The target is a transposase from Leyella lascolaii, or possibly one domain of it. The binder is a 69-residue minibinder.

Target sequence: MQDMFHDQYRVSSTRVDWTDYECGIYFITICTAGKEHCFGEVEDDIEPRMVLSELGKHLEECWYDMPLHFTFVEPGPFVVMPNHMHGVVIMNDDNTATHDFTTQQSNVFGPQSRNLASVVRGLKVGVTKYARRHGIPFAWQPRYFEHIVRNQKDLNRITLYIERNVTVWAMKGEEYEESWMENVVLR

Starting binder: MLSLDQFLERFRDELSKHYSPEEVDDIMSFLNRVFSDDDEKYSSEEIRDIFSIFIGDMGVIDDDFFKEQ

The two are predicted to dock like this:
Amino acid sequence: MQDMFHDQYRVSSTRVDWTDYECGIYFITICTAGKEHCFGEVEDDIEPRMVLSELGKHLEECWYDMPLHFTFVEPGPFVVMPNHMHGVVIMNDDNTATHDFTTQQSNVFGPQSRNLASVVRGLKVGVTKYARRHGIPFAWQPRYFEHIVRNQKDLNRITLYIERNVTVWAMKGEEYEESWMENVVLR
Amino acid sequence: MLSLDQFLERFRDELSKHYSPEEVDDIMSFLNRVFSDDDEKYSSEEIRDIFSIFIGDMGVIDDDFFKEQ
Repeated sequence: MQDMFHDQYRVSSTRVDWTDYECGIYFITICTAGKEHCFGEVEDDIEPRMVLSELGKHLEECWYDMPLHFTFVEPGPFVVMPNHMHGVVIMNDDNTATHDFTTQQSNVFGPQSRNLASVVRGLKVGVTKYARRHGIPFAWQPRYFEHIVRNQKDLNRITLYIERNVTVWAMKGEEYEESWMENVVLR
Repeated sequence: MLSLDQFLERFRDELSKHYSPEEVDDIMSFLNRVFSDDDEKYSSEEIRDIFSIFIGDMGVIDDDFFKEQ
């Protein structure tokens, strides 16, 4: 899947080498309230493509700006869909001190989840501020989906899922995605 | 209508019912950065939007947070 956004707005690599780190790598999904198509629409007039709204473009900017707010956060594979986004967040544990919620560093779901929650809230705030200031009706669904990426095989499947999201939406529709995502994140 | 400082103080008080002092300090530090990182003033509506995100995600703070008394 290659389209005209891949040079500037796609993840520059489909690969993060799991074997080099014991870092927190998370797959997240964040949805709009009421599944409203606030970020644009998928069009399939020549080939399947996501046509971003102004708000969708701003979400993309917020995604790539994450390291400005969290210096050890690296944005991984990512896609904006009409009513949600999927992304891989790479967190380097040795510098999460801006949120000292880490009470159990060995716990995969404990303090690291809390730090991830702050990253997600930062994204949500950035998009919500833009929407308000530009008169765009918008709200997020509370909370978000998260999955801890455990190995390279898991990461490869998730990356492919992200890369194919627009095409599958065009072929199968919005309702297919939940079942498909579940199959991807299960081993 | 509550000021930003009044919302911040109220939010800290509500968080303290559910989180340790360290957790509360970290949440409040992040929230203060949100309001401080640009030189722009926030409208009352923007302030409410931002607090609504935190309240919705945490799920431990009552809907009456925005009421004035």

The site centres on a helical face of the target, where Val125 and Thr128 lie among the basic residues Arg121, Lys124, Lys129, Arg132 and Arg133, with Pro142 and Arg143 in a neighbouring loop. The starting binder meets it with its second and third helices and the loop between them.

All structures and binding outcomes here are computed, and nothing has been measured. Each variant is built on the best design so far, called the template, and its substitutions are dropped unless it is predicted to improve on that design.

## Variant 1: M58R

Met58, in the binder's third helix, only grazes target Arg121 and Arg143. Incorporating M58R is predicted to reduce affinity sharply. The variant has no reliable placement on the target, plausibly because the new positive charge is repelled by those arginines.

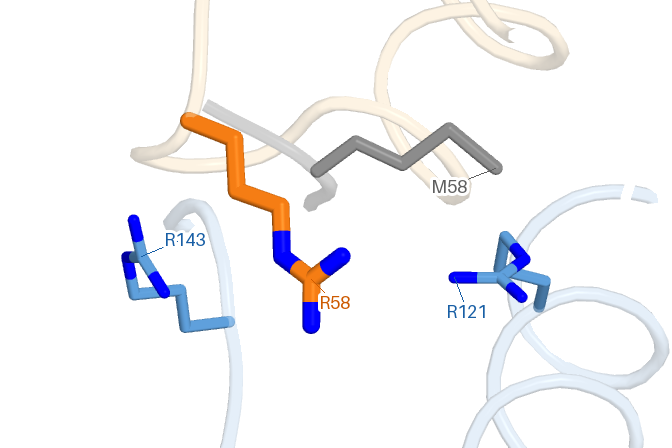
M58R laid onto the template's pose near target Arg121 and Arg143, with the old side chain gray, the new one orange and target residues blue. Only one of the repeated predictions is pictured each time, with dashes for its possible hydrogen bonds; some don't hold up in repeat predictions, and the text doesn't count them.

## Variant 2: E23P, D49E

Binder Glu23, in the second helix, rests against target Arg114. Asp49, in the third, lies on target Thr128 and forms a salt bridge with Arg132. Relative to the template, the pair greatly weakens the predicted association, and no dependable complex emerges. Proline may disturb the helix, or the longer glutamate may fit poorly; the effects cannot be separated.

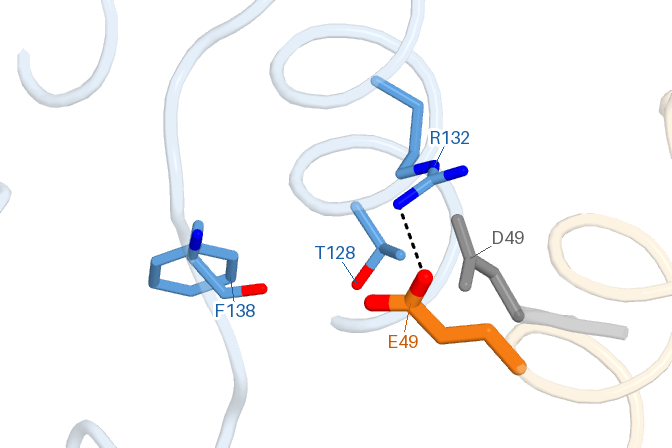
D49E with target Thr128, Arg132 and Phe138.

## Variant 3: E23D, E46Y

Binder Glu23 contacts target Arg114, while Glu46 in the third helix lies along target Arg132 and Arg133, pairing with the charge of the latter. For this variant, we'd expect binding to be weaker than the template's.

Asp23 merely brushes target Pro111 and Gln112. Tyr46 leans on target Lys129 and Arg132 but cannot make a salt bridge, a possible cost on so basic a surface. The binder shifts, gaining an ion pair from Asp37 to target Lys129 but losing packing at its own Tyr42, Glu45 and Asp49.

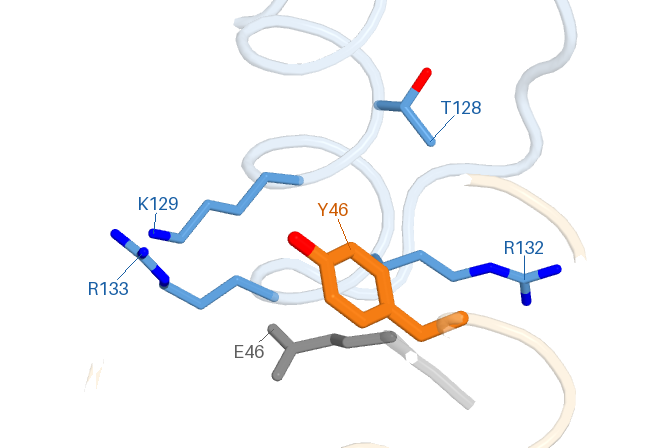
E46Y with target Thr128, Lys129, Arg132 and Arg133.

## Variant 4: E23D, R33L, V34A, E45D

In the binder's second helix, Glu23 meets target Arg114, Arg33 skims Thr98 and His99, and Val34 sits on Val125. Binder Glu45, in the third, rests on target Arg132. Should these substitutions be made, recognition of the target is predicted to deteriorate.

Asp23 moves to target Gln112, and Leu33 grazes Val108. Ala34 keeps target Val125 and adds a backbone hydrogen bond to Lys129, while Asp45 gains a salt bridge with Arg132. However, the pose shifts and binder Tyr42, Glu46 and Ile50 lose packing, which may outweigh those gains.

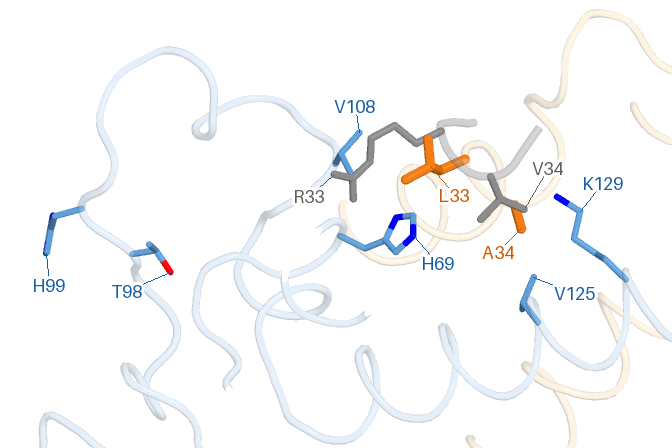
R33L and V34A with target His69, Thr98, His99, Val108, Val125 and Lys129.

## Variant 5: D26T, M58Q

Binder Asp26, in the second helix, has no consistent partner, and Met58 lightly touches target Arg121 and Arg143. Incorporating D26T and M58Q is expected to reduce affinity greatly. The binder cannot be placed with confidence, and the old contacts do not explain why.

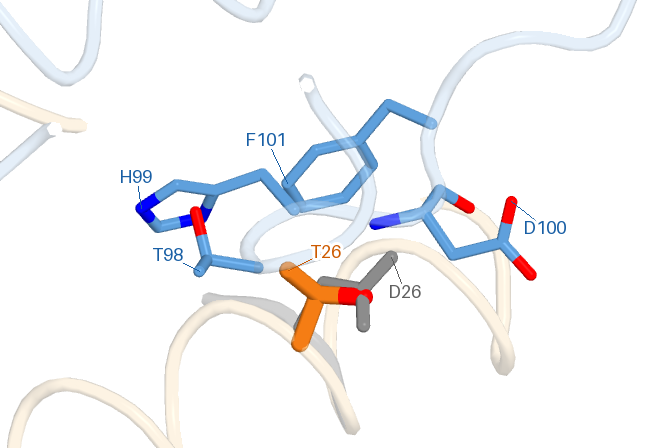
D26T laid onto the template's pose near target Thr98, His99, Asp100 and Phe101.

## Variant 6: F30E

Phe30, in the binder's second helix, packs against target Phe70. Relative to the template, F30E strengthens the predicted association.

The pose shifts, and Glu30 nestles against target Ser118, hydrogen bonds to it and forms a salt bridge with Arg121. Binder Ile27 also reaches target Phe109. A carboxylate that satisfies both a hydroxyl and a positive charge seems worth more here than the aromatic contact. This variant becomes the template.

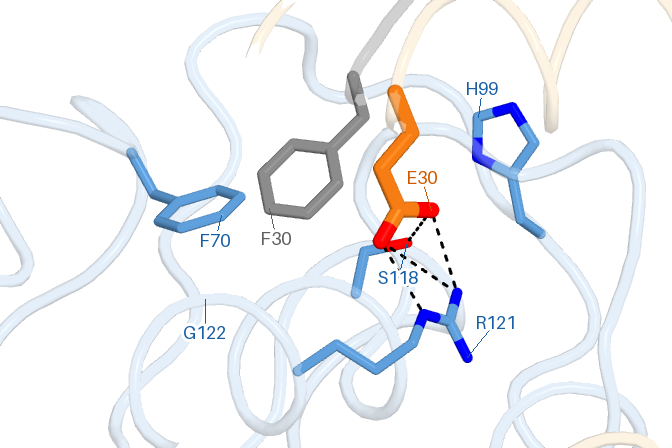
F30E with target Phe70, Ser118 and Arg121.

## Variant 7: D49E, D57G

Binder Asp49 contacts target Thr128 and pairs with Arg132. Asp57, further along the third helix, bridges to target Arg121 and Lys124 and hydrogen bonds to the backbone of Arg143. For this variant, we'd expect binding to be much weaker than the template's.

Glu49 only skims target Thr128 and Phe138, and Gly57 scarcely reaches Pro142. Binder Ile27, Glu45 and Glu46 lose packing too. The missing salt bridges are the likely cause, though neither substitution can be blamed alone.

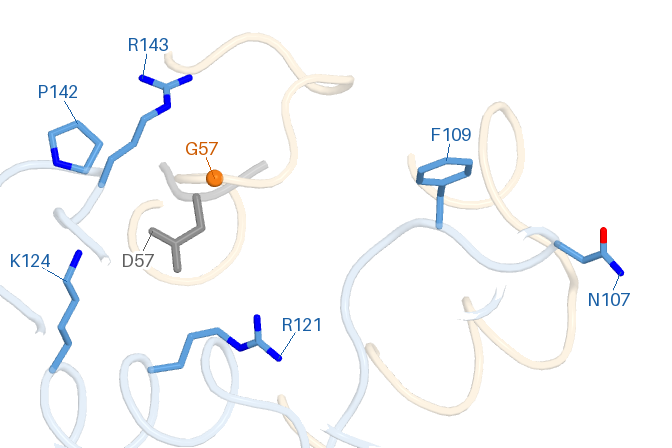
D57G with target Arg121, Lys124, Pro142 and Arg143.

## Variant 8: Y19H, E45K, G56A, M58I

Binder Tyr19, in a loop, and Met58 both rest on target Phe109. Binder Glu45 lies against target Arg132, and Gly56 in the third helix grazes Pro142 and Arg143. Should all four substitutions be made, modelled recognition of the target deteriorates.

Ala56 gains packing on target Pro142 and a backbone hydrogen bond to Arg143. But His19 and Ile58 have no lasting partners, and Lys45 puts a positive charge beside target Arg132. Lost packing and repulsion may both contribute.

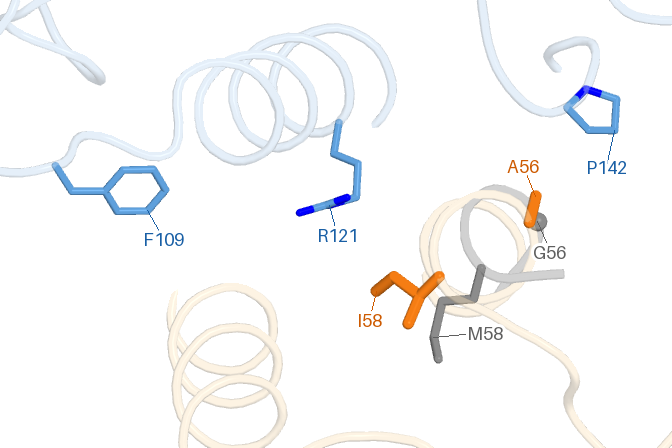
G56A and M58I with target Phe109, Arg121 and Pro142.

## Variant 9: E40Q, D57M

Glu40, in the binder's loop, forms a salt bridge with target Arg133, and Asp57 engages target Arg121, Lys124 and the Arg143 backbone. Incorporating E40Q and D57M is predicted to reduce affinity steeply.

The binder adopts a different pose, with Gln40 brushing target Arg143 and Met57 among target Phe27, Phe145, His147 and Ile158. Removing both charges probably undermines the original arrangement, and the hydrophobic patch does not compensate.

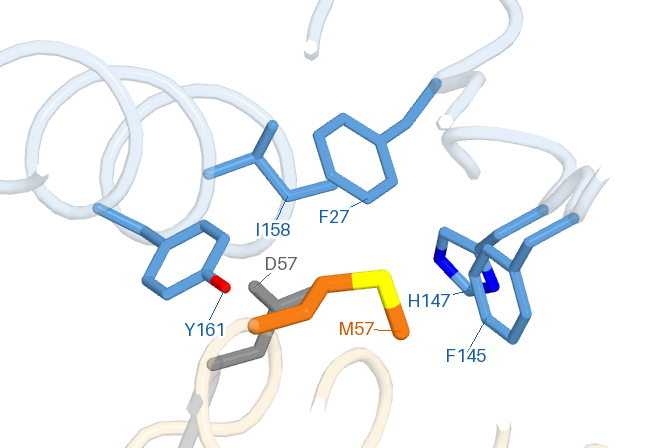
D57M, with the old binder laid onto the new pose, near target Phe27, Phe145, His147 and Ile158.

## Variant 10: Y19R, R33L, I50K, M58F

Binder Tyr19 and Met58 contact target Phe109, Arg33 has no regular partner, and Ile50 in the third helix covers target Val125. Relative to the template, this set severely weakens the computed association, leaving no trustworthy pose. Lysine is an unlikely match for a valine ringed by positive charges, but any of the substitutions could contribute.

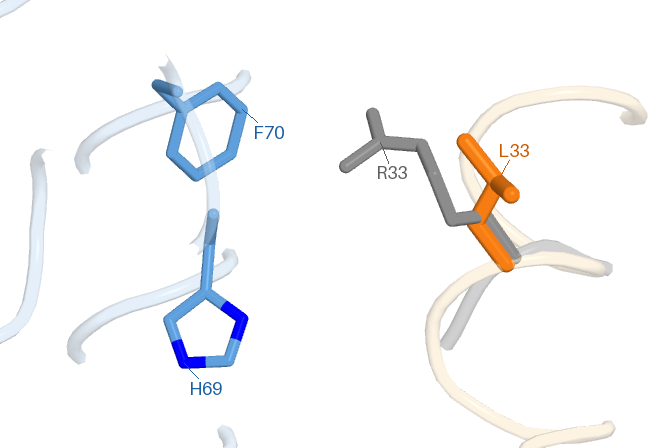
R33L laid onto the template's pose near target His69 and Phe70.

## Variant 11: G56N

Binder Gly56 makes glancing contact with target Pro142 and Arg143. For the G56N variant, we'd expect binding to be about on par with the template's. Asn56 settles against target Pro142, but the pose shifts and binder Ile27 leaves target Phe109. Gain and loss may cancel, and the template keeps its glycine.

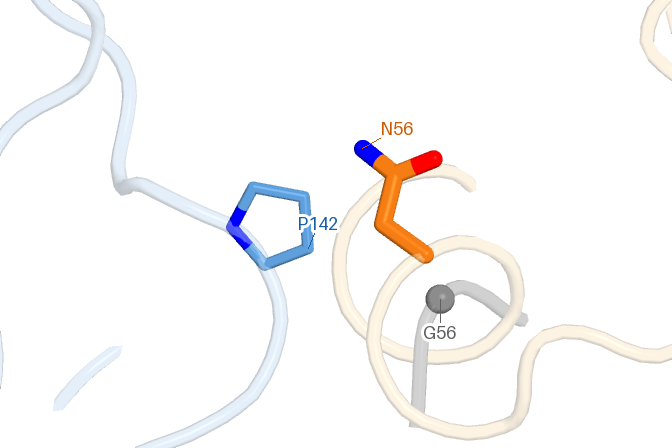
G56N with target Pro142.

## Variant 12: D26S, S36A

Both positions lie in the binder's second helix. Asp26 skims target Gly110, Pro111 and Gln112, and Ser36 has no persistent contact. Should D26S and S36A be made, recognition of the target is predicted to improve.

Neither new residue holds on to the target, although binder Asp57 now packs against target Lys124. The contacts offer little explanation; alanine's preference for helices might help. Both substitutions pass into the template.

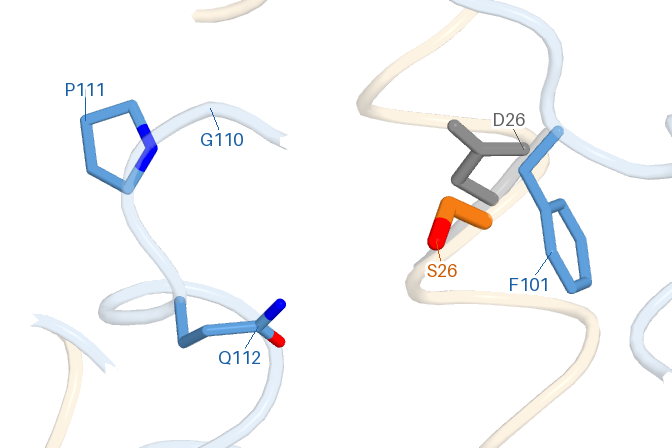
D26S with target Phe101, Gly110, Pro111 and Gln112.

## Variant 13: D37E, E40A, E45A, M58L

In the binder's loop, Asp37 grazes target His69 and Glu40 now only brushes Arg133. Binder Glu45 rests on target Arg132, and Met58 makes a backbone hydrogen bond with target Arg143. Incorporating these substitutions is predicted to boost affinity.

The longer Glu37 reaches target Lys129 to form a salt bridge. Ala40 has no steady partner, Ala45 still contacts target Arg132, and Leu58 lightly touches Arg121 and Arg143. The new ion pair may help, and the two removed charges appear dispensable here, but no substitution is isolated. All four are carried forward.

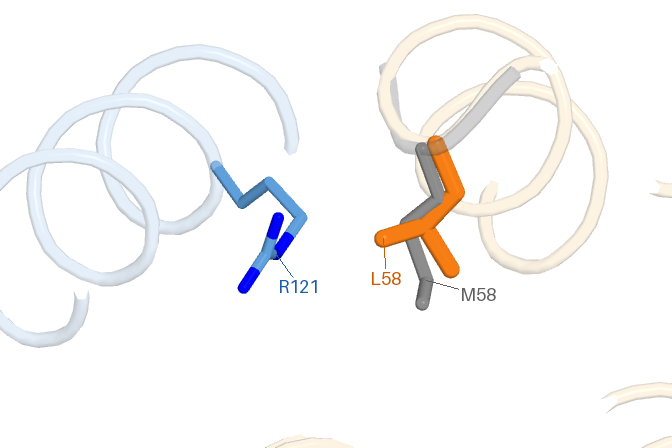
M58L with target Arg121.

## Variant 14: D38Y, D49F

Asp38, in the binder's loop, pairs with target Lys129 and Arg133. Binder Asp49 lies on target Thr128 and pairs with Arg132. Relative to the template, D38Y with D49F greatly weakens the predicted association.

Tyr38 loses touch with the target, while Phe49 packs against target Thr128 and Arg132 without balancing the charge. New contacts elsewhere, including a salt bridge from binder Glu23 to target Arg114, come with lost packing at binder Ala45, Glu46 and Asp57. Aromatic bulk seems a poor replacement for these ion pairs.

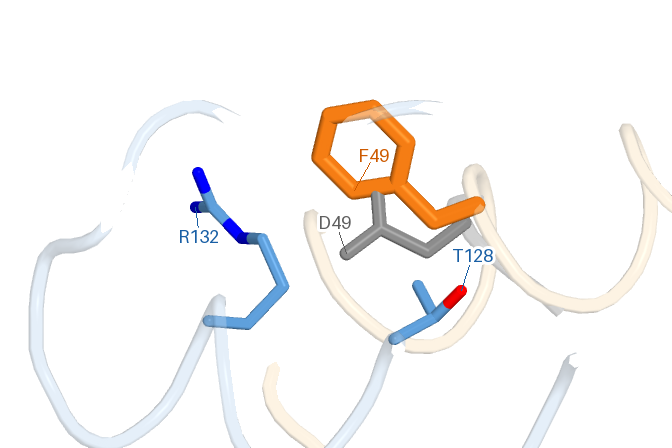
D49F with target Thr128 and Arg132.

## Variant 15: F11L, Y42E

Phe11, in the binder's first helix, has no stable target contact. Tyr42, in its loop, lies along target Lys129 and hydrogen bonds to it. For this variant, we'd expect binding to be far weaker than the template's.

Leu11 also stays clear of the target. Glu42 packs and pairs with target Lys129, but binder Glu37 loses its own bridge to that lysine. The acids may compete for one partner, or F11L may loosen the binder's fold.

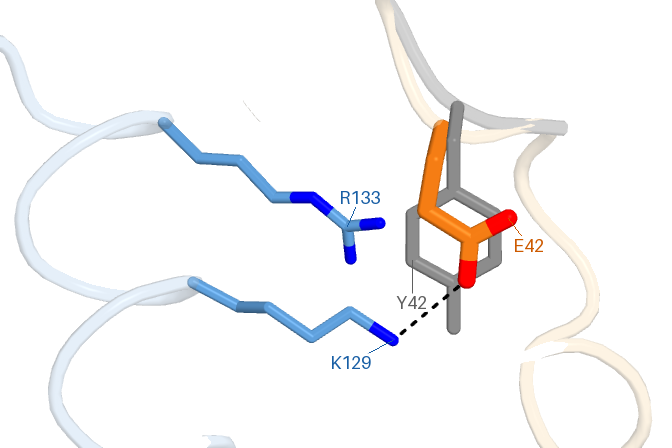
Y42E with target Lys129 and Arg133.

## Variant 16: E46I, D57G

Binder Glu46 lies along target Arg132 and pairs with Arg133. Binder Asp57 packs and pairs with target Lys124 and hydrogen bonds to the Arg143 backbone. Should E46I and D57G be made, predicted recognition deteriorates drastically. No credible pose remains, presumably because acidic anchors are lost from both ends of the third helix's contact face.

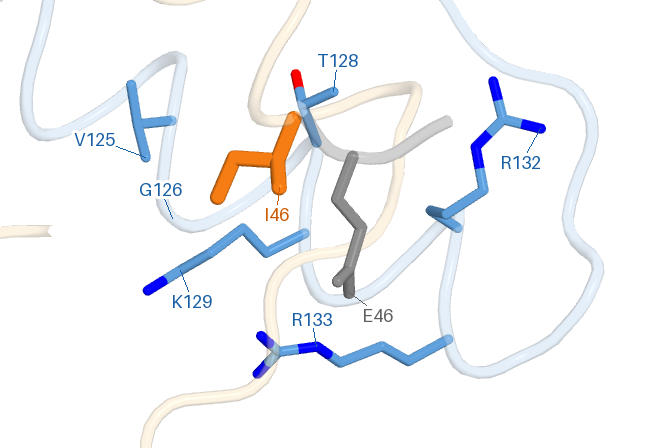
E46I laid onto the template's pose near target Val125, Lys129, Arg132 and Arg133.

## Variant 17: D57Y

Binder Asp57 links target Lys124 and the backbone of Arg143. Incorporating D57Y is expected to reduce affinity sharply, and the model finds no convincing complex. This substitution stands alone, and with the glycine and methionine variants it suggests that the position needs a compact carboxylate.

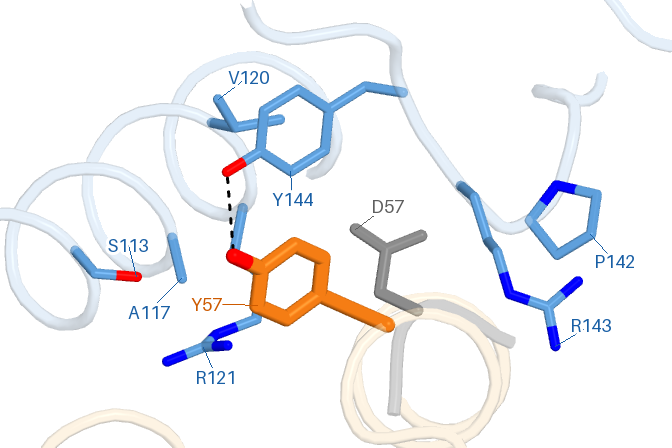
D57Y with target Val120, Arg121, Pro142, Arg143 and Tyr144.

## Variant 18: E30K

Binder Glu30 hydrogen bonds to target Ser118 and forms a salt bridge with Arg121. Relative to the template, E30K greatly weakens the modelled association.

Lys30 retains the packing and hydrogen bond at target Ser118 and adds a hydrogen bond to the Gln112 backbone, but brings its positive charge close to Arg121. Together with F30E, this points to charge as the deciding property here.

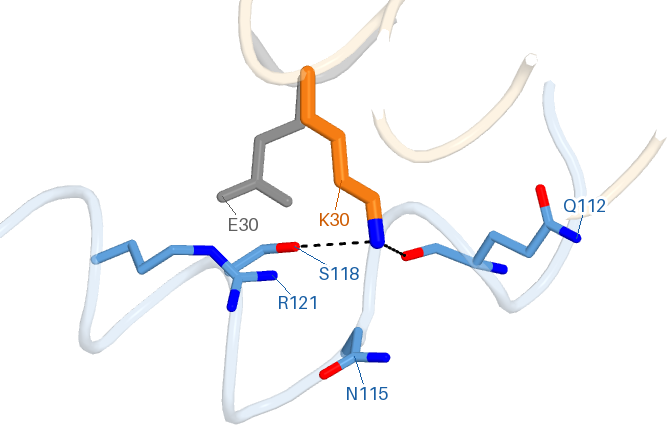
E30K with target Gln112, Ser118 and Arg121.

## The resulting design

The best design is variant 13, carrying D26S, F30E, S36A, D37E, E40A, E45A and M58L. It is predicted to bind far better than the starting binder, with a confidently modelled interface.

Final binder: MLSLDQFLERFRDELSKHYSPEEVDSIMSELNRVFAEDDAKYSSAEIRDIFSIFIGDLGVIDDDFFKEQ

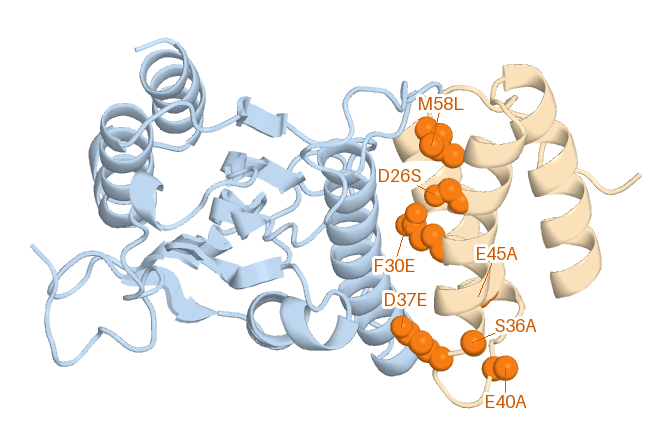
The final complex, with the target pale blue, the binder pale orange and side chains that differ from the start as orange spheres.

## What the target wants

The predictions favor a small hydrophobic centre surrounded by well-placed acids. Binder Val34, Ile50 and Ile53 cover target Val125, while binder Phe54 rests on target Arg121 and binder Tyr42 on target Lys129. Support for these residues comes mainly from their contacts, since none was varied alone.

Among the acids, the clearest evidence is for binder Glu30, facing target Ser118 and Arg121, and binder Asp57, facing target Lys124 and the Arg143 backbone. Binder Glu37 and Asp38 serve target Lys129, Asp38 and Glu46 serve Arg133, and Asp49 serves Arg132. Every variant replacing Asp49 fares much worse in prediction, even with glutamate, though each carries another substitution.

The predictions disfavor positive charges near the target's arginines, as at binder positions 30 and 58 and possibly 45, and the exchange of anchoring acids for glycine or bulky uncharged residues. More acid is not automatically better: the best design has alanine at positions 40 and 45 and keeps tyrosine at 42. What appears to count is that each carboxylate reaches a basic partner without displacing another.